Researcher: This site on an HTH gntR-type domain-containing protein mixes charged side chains with prolines, tyrosines and other greasy groups. How does a nanobody cover the greasy parts without stripping water from charges it cannot satisfy?

The target sequence is: MSSAGQPGRSAMPIPMSSRQIADDLTARIRSSEYPPGSKLPSLRELADLYSVSVSTIQRALELTRDRGLTVGRAGAGVYVAEA

The starting nanobody is: QVQLQESGGGLVQAGGSLRLSCAASGSIRRVLAWGWYRQAPGKQRELVAHSISESYTEYADSVKGRFTISRDNAKNTVYLQMNSLKPEDTAVYYCNAKVLGRSGTIGEYWGQGTQVTVSS

A model of the two together, with the target as the first chain:
Amino acid sequence: MSSAGQPGRSAMPIPMSSRQIADDLTARIRSSEYPPGSKLPSLRELADLYSVSVSTIQRALELTRDRGLTVGRAGAGVYVAEA
Amino acid sequence: QVQLQESGGGLVQAGGSLRLSCAASGSIRRVLAWGWYRQAPGKQRELVAHSISESYTEYADSVKGRFTISRDNAKNTVYLQMNSLKPEDTAVYYCNAKVLGRSGTIGEYWGQGTQVTVSS
């Protein structure tokens, strides 16, 4: 069971915004959790990781692209920019 | 193949403390996120604490201020410090991890659980 919304609970934290996720991905890239030139996890994997929709991840990745941190490669996914 | 192993459960009187540990082993490039869940008899499993990253930690309202999740990335280990325990904290506690494997894909893994019993 991988969905964060399935476990029973009385209150959920406020979901991370696209900006918060972009900031967290920026920190992970800068710490080399995702090294330069490496492939990022898929949109679905990132959505599961942050417990948000795929569209929220897409918006976050637009921000990381605008920051020069990531690049898309057609048919292959999103990669960390070379340093 | 990744395995999670919890430890640190036991019997404790109300007001007491326990520290749970969970160690991940196997084919691991990096553990990306950790979680602690619990399930009391006859109830659904519920989130207790979730460390999405080193910067973002979430707690169930029922445990805020009493429980603290922390991680040791070098040992691939997560901890749950449980203070001011109450009888309603009695449950089996499960470790959860989202792991970047050597294959480059993310897997989700669960431990076998450790019993925590808080006597009044």

Modeller: The structures and binding effects are all predictions, so they may be mistaken. At the start, the binder's CDR1 loop meets target R28, E33 and L49, CDR2 reaches target P13, M16, D24, R28 and Y50, and CDR3 lies along target P41, E45, D48 and L49. Each variant mutates the current lead, initially this nanobody, and is compared with it.

Researcher: Is binding gained or reduced with R30S in CDR1?

Modeller: Reduced, in the prediction. Binder R30 forms a salt bridge with target E33. Serine still touches that glutamate and hydrogen-bonds to it, but the pose shifts. Losing the charge pair is a plausible cost in this setting.

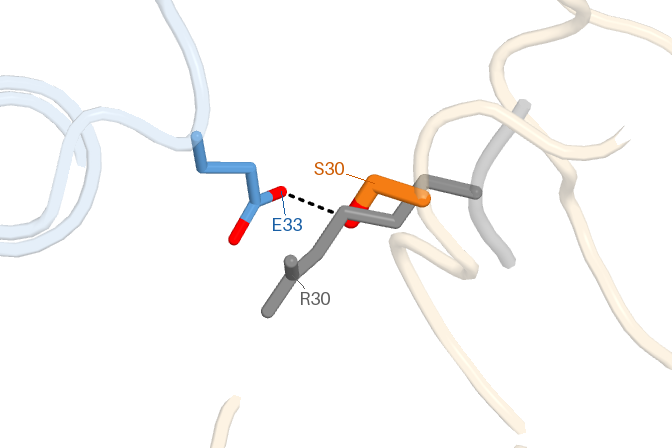
R30S beside target E33, with the old side chain gray, the new one orange and target residues blue. The close-ups each come from a single predicted structure, whose polar contacts are dashed; the text follows the consensus of the predictions, so the two can differ.

Researcher: True or false: R30H and A33L in CDR1, with K98Y and T105I in CDR3, would boost affinity.

Modeller: False; predicted affinity falls sharply. The variant gives up the arginine paired with target E33 and the lysine that hydrogen-bonds to the backbone of target D48. No reliable pose emerges, so the new contacts are unknown.

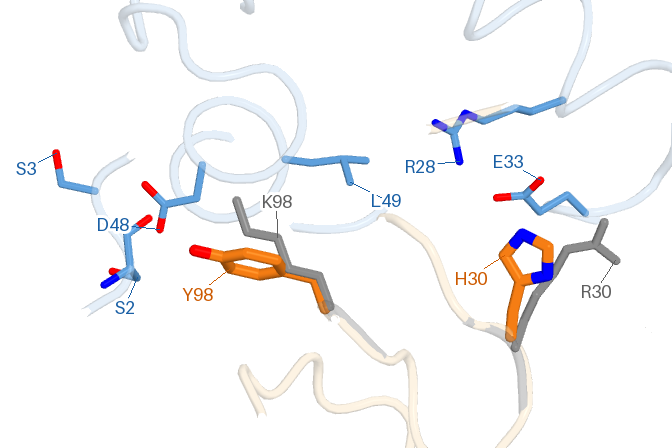
K98Y and R30H, overlaid on the earlier pose, near target R28, E33, D48 and L49.

Researcher: Say E58I goes into CDR2. Gain, loss, or no real change?

Modeller: A predicted loss. Binder E58 rests against P13 in a target loop. Isoleucine might seem a natural partner for a proline ring, but the variant cannot be placed with confidence, and the contacts offer no explanation.

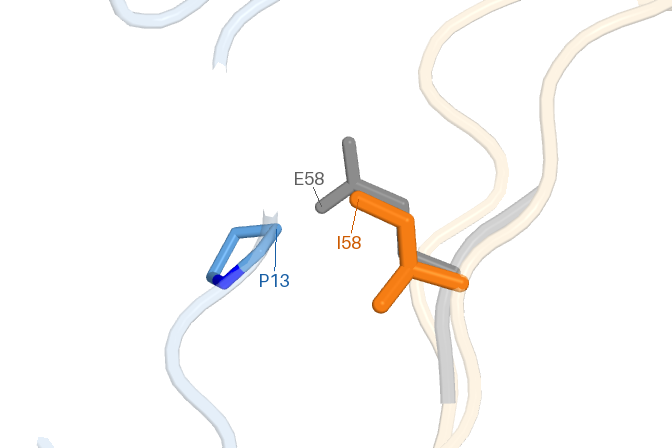
E58I beside target P13.

Researcher: Does Y56K in CDR2, with K98R, T105N and E108W in CDR3, reduce binding?

Modeller: Yes, predicted binding drops steeply. In the current lead, Y56 lies against target M16 and K98 against target L49, while positions 105 and 108 make little contact. Replacing an aromatic ring with a charge beside methionine may hurt, but the new pose is uncertain and no mutation is isolated.

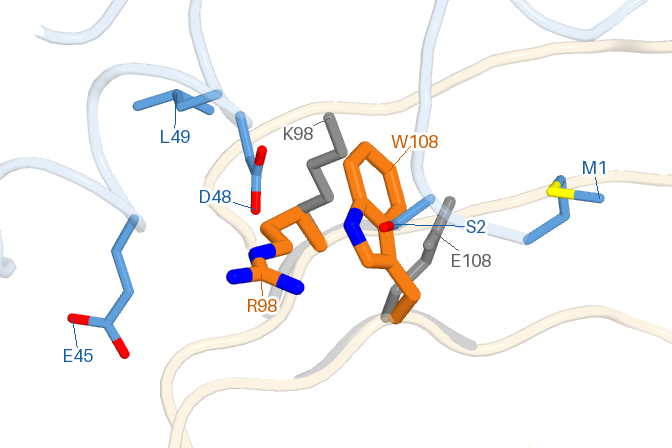
K98R and E108W, overlaid on the earlier pose, near target M1, E45, D48 and L49.

Researcher: Which direction does binding move with L32P, S53T, Y56L and E108F, spread over all three loops?

Modeller: Far downward, as modelled. Binder L32 touches target E33 and L49 and makes a backbone hydrogen bond to target R28. Proline restricts the backbone and lacks an amide hydrogen, so it could disturb that arrangement. Without a dependable pose, the other mutations remain suspects too.

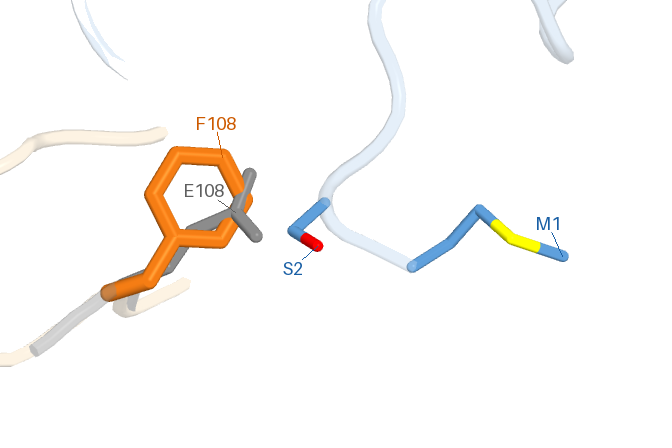
E108F, overlaid on the earlier pose, near target M1 and S2.

Researcher: Do H50Y, I52F, S53G and Y56N, all in CDR2, make the binder stickier?

Modeller: No, it is predicted to be much less sticky. These mutations alter the side chains meeting target Y50 and M16 and remove the hydroxyl bonded to target D24. That may be too much disruption for one loop, though no clear binding mode is available to confirm it.

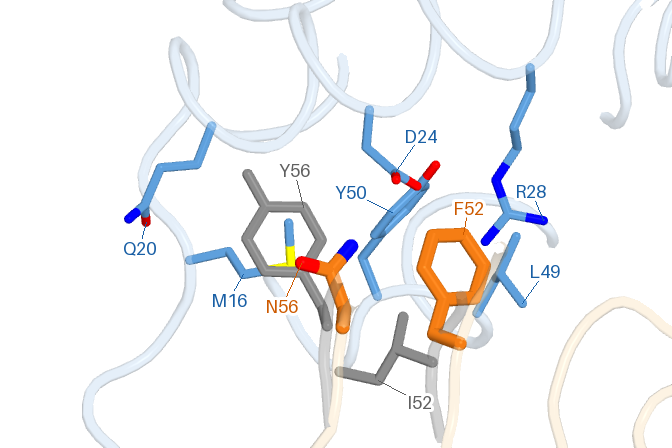
I52F and Y56N, overlaid on the earlier pose, near target M16, D24, R28 and Y50.

Researcher: Is binding gained or reduced with S53Y alone?

Modeller: Greatly reduced, by prediction. The binder's small S53 hydrogen-bonds to D24 on a target helix. Tyrosine also has a hydroxyl, but carries it at the far end of a bulky ring. Crowding is a reasonable guess, since the variant's placement is unresolved.

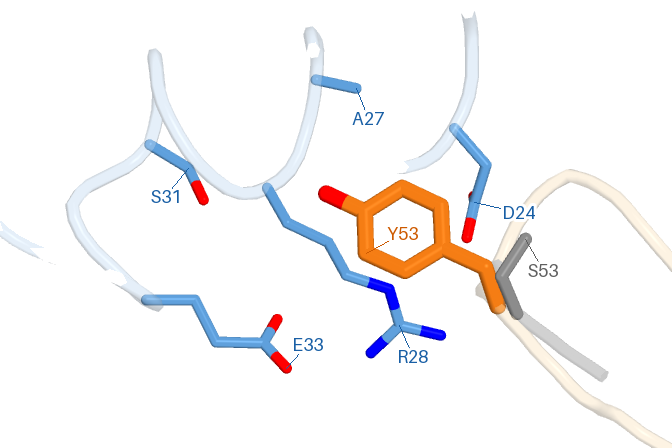
S53Y near target D24, A27 and R28.

Researcher: True or false: L32T in CDR1, with I52S, S55T and Y56P in CDR2, would raise affinity.

Modeller: False; computed affinity goes far down. Binder L32, I52 and Y56 cover target L49, Y50 and M16, respectively. Their smaller replacements probably bury less hydrophobic surface, although there is no trustworthy pose to show it.

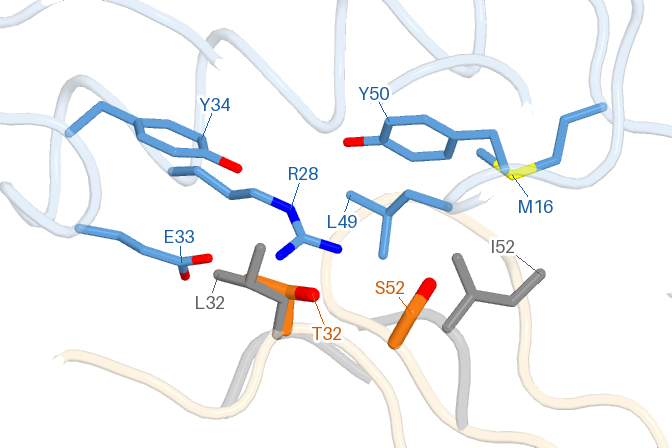
L32T and I52S, overlaid on the earlier pose, near target R28, E33, L49 and Y50.

Researcher: Suppose CDR1 takes L32Y and A33L, and CDR2 takes H50S and S55H. Gain, loss, or no real change?

Modeller: A loss is expected. Binder L32 is well engaged, whereas the others only graze target L49, S51 and D24. Added bulk may fit poorly, but the new arrangement is too uncertain to say. The starting nanobody remains the current lead.

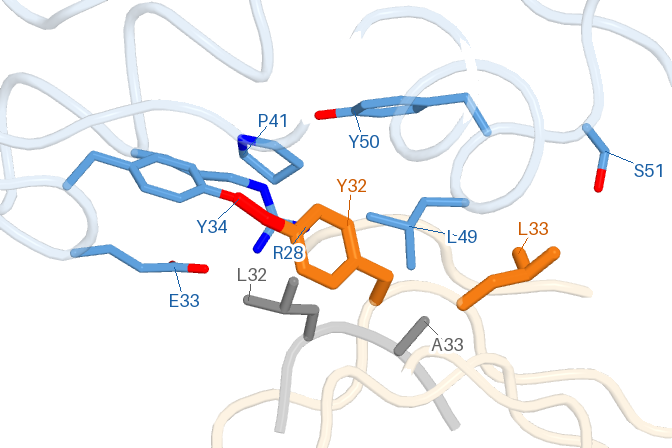
L32Y and A33L near target R28, E33, Y34 and L49.

Researcher: Does combining R30S, I52L, S53T and T105S reduce binding?

Modeller: No, predicted binding increases greatly, and all four enter the current lead. The pose shifts. Binder L52 keeps the contact with target Y50 and the backbone bond to target R28, and also reaches target M16 and L49. Binder I106 now meets L49 too. Binder T53 rests against target D24 in place of a hydrogen bond, S30 hydrogen-bonds to target E33, and S105 still only skims target E45.

Fuller hydrophobic coverage is a plausible reason, but no single mutation earns the credit. R30S is unfavorable alone, so its company matters.

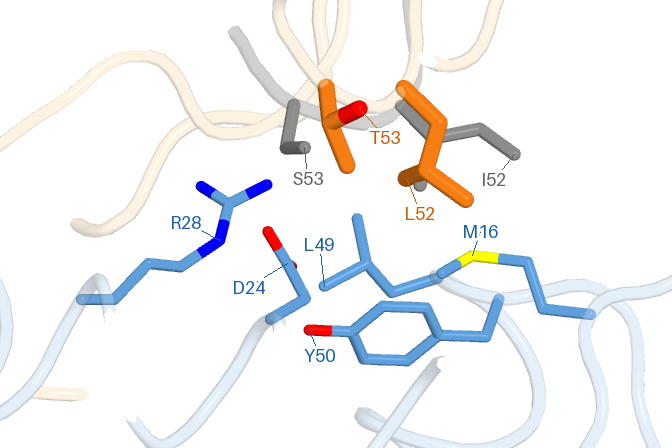
I52L and S53T among target M16, D24, R28, L49 and Y50.

Researcher: Which way does binding move with L52I, T53S, T57I and E58N in CDR2?

Modeller: Steeply downward, in the prediction. The hydrogen bond to target D24 returns, but the pose shifts and binder positions 52 and 106 both lose target L49. Binder N58 touches target P13, and I57 has no steady partner. This supports the value of covering L49, without separating the reversions from the other mutations.

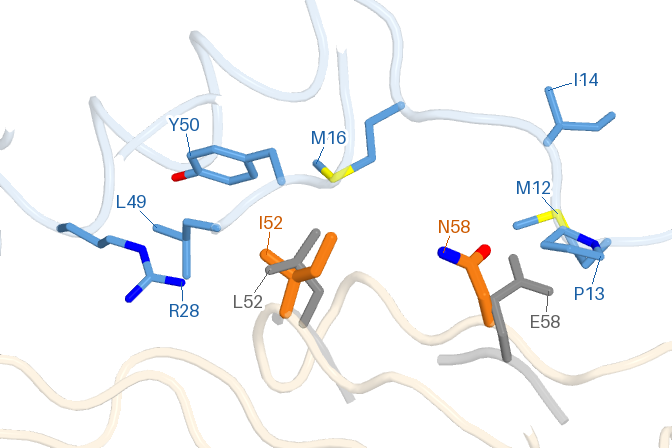
L52I and E58N near target P13, M16, L49 and Y50.

Researcher: Do L100D and I106V in CDR3 make the binder stickier?

Modeller: No, much less sticky, as computed. Binder L100 lies against target Y34, which aspartate hardly reaches. The shorter V106 keeps target P41 and E45 but loses L49. Both mutations thin the nonpolar contact, and a new hydrogen bond from binder R29 to the backbone of target K39 apparently cannot compensate.

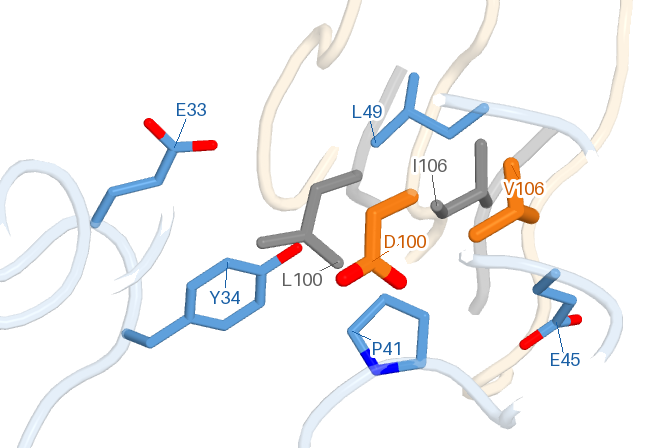
I106V and L100D near target Y34, P41, E45 and L49.

Researcher: Is binding gained or reduced with I28F in CDR1 and E58S in CDR2?

Modeller: Gained, by prediction, so both join the current lead. Binder E58 only brushes target M12 and P13 in this pose, whereas serine settles against P13. Binder L100 adds target P41, while T53 eases away from target D24. Neither side chain at binder position 28 has a steady target contact, but an indirect effect on the loop is possible, so the credit stays unassigned.

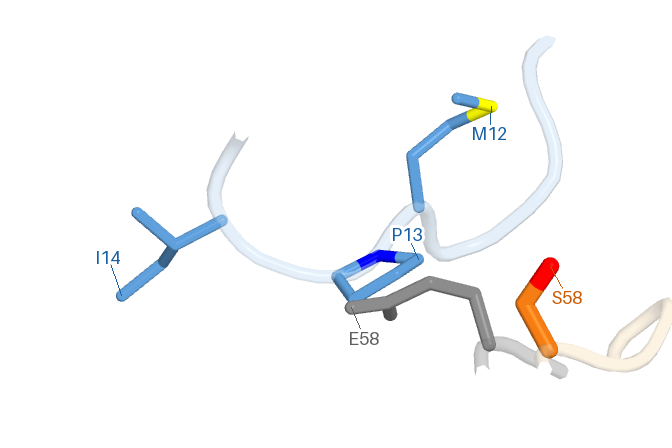
E58S near target M12, P13 and I14.

Researcher: True or false: S58Q would boost affinity.

Modeller: False; predicted affinity stays about level, and serine is kept. Glutamine retains target P13 and hydrogen-bonds to the backbone of target A11 and M12, while binder H50 also meets P13. The cost of ordering and desolvating a flexible polar side chain may cancel those gains.

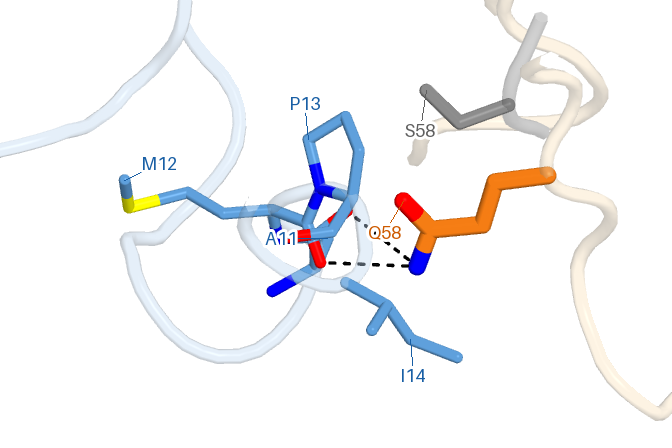
S58Q near target A11, M12 and P13.

Researcher: Say S58V goes in instead. Gain, loss, or no real change?

Modeller: No real change is predicted. Valine touches target P13 as serine does, and binder T53 regains target D24. Extra hydrophobicity here seems to buy little, so the current lead keeps S58.

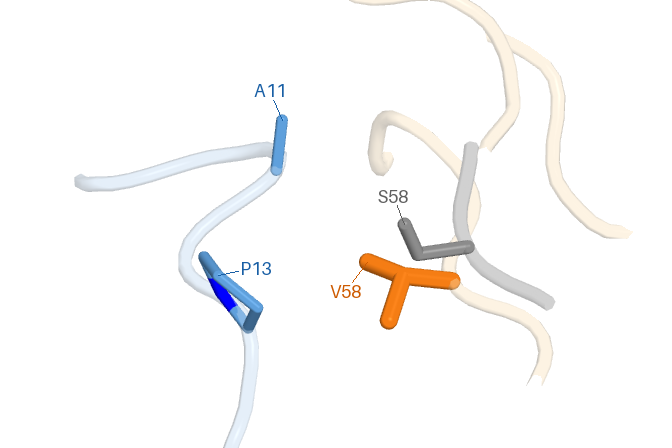
S58V near target A11 and P13.

Researcher: Does R29Y in CDR1 reduce binding?

Modeller: No, modelled binding increases, and Y29 is carried forward. Both side chains lie against P35 in a target loop, but an uncharged one may suit that nonpolar ring better. Binder S30 also gains a hydrogen bond to the backbone of target E33. The improvement comes despite binder framework R71 now sitting near target R28, another positive charge.

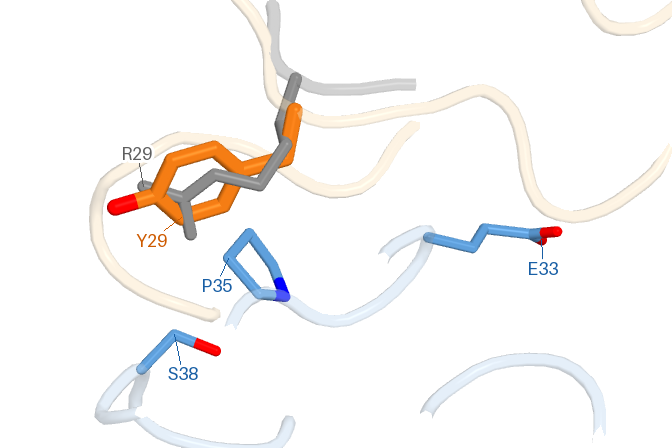
R29Y near target E33, P35 and S38.

Researcher: Which direction does binding move with V31H in CDR1 and T53Q in CDR2?

Modeller: Far downward, according to the prediction. Binder V31 lightly touches target R28 and E33, and histidine keeps only the glancing contact with R28. Glutamine engages target D24 more than threonine does. Larger side chains may be awkward here, but these contacts do not explain so large a loss.

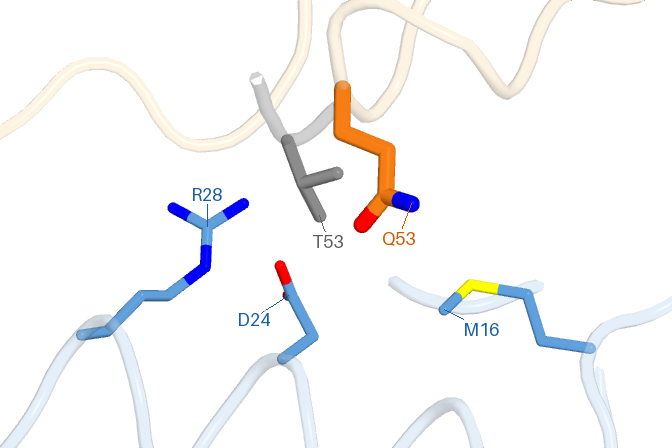
T53Q near target M16, D24 and R28.

Researcher: Does Y29V make the binder stickier?

Modeller: No, it is expected to be about equally sticky, so Y29 stays. Valine still meets target P35, which suggests that the advantage over arginine does not require an aromatic ring. Binder R71 is no longer close to target R28, with no evident net benefit.

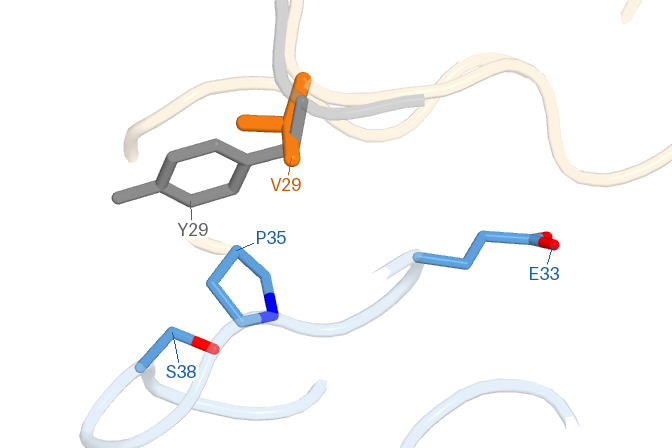
Y29V near target E33, P35 and S38.

Researcher: Which design comes out best overall?

Modeller: The one carrying I28F, R29Y, R30S, I52L, S53T, E58S and T105S. It is predicted to bind far better than the start, with a confidently modelled interface.

Its sequence is: QVQLQESGGGLVQAGGSLRLSCAASGSFYSVLAWGWYRQAPGKQRELVAHSLTESYTSYADSVKGRFTISRDNAKNTVYLQMNSLKPEDTAVYYCNAKVLGRSGSIGEYWGQGTQVTVSS

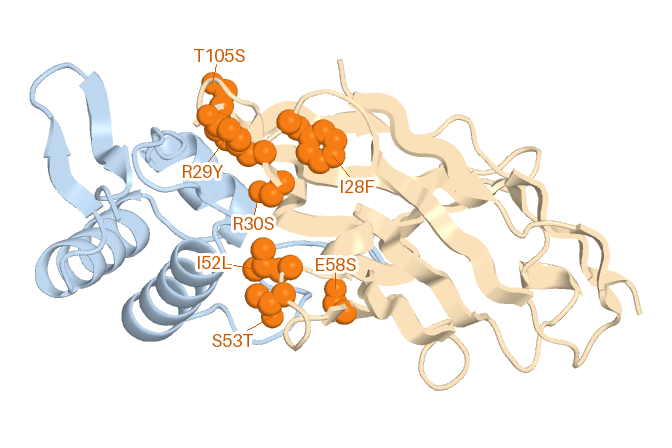
The whole final complex, with the target pale blue, the binder pale orange and side chains that differ from the start as orange spheres.

Researcher: What does this target want from a binder?

Modeller: The predictions favor hydrophobic coverage centered on target L49, which binder L32, L52, K98 and I106 all touch. Leucines at binder positions 32 and 52 also reach target Y34 and Y50, respectively, and make backbone hydrogen bonds to target R28. Isoleucine at 106 reaches target P41 and makes a backbone bond to target E45. Around them, binder L100 covers target Y34 and P41, binder Y56 covers target M16, and framework L47 meets target P7.

At the edges, they favor an uncharged tyrosine or valine at binder position 29, against target P35. Serine, glutamine and valine serve about equally at position 58, against target P13, although isoleucine fares worse than glutamate in the starting design. Serine at 30 and threonine at 53 are supported only in combination with other mutations.

They argue against tyrosine at binder position 53 and, less certainly because those mutations come in groups, against shrinking the hydrophobic side chains at 32, 52, 56, 100 and 106 or making them polar. Avoid trading coverage of target L49 for an extra hydrogen bond, since the variants that do so are predicted to bind much less well.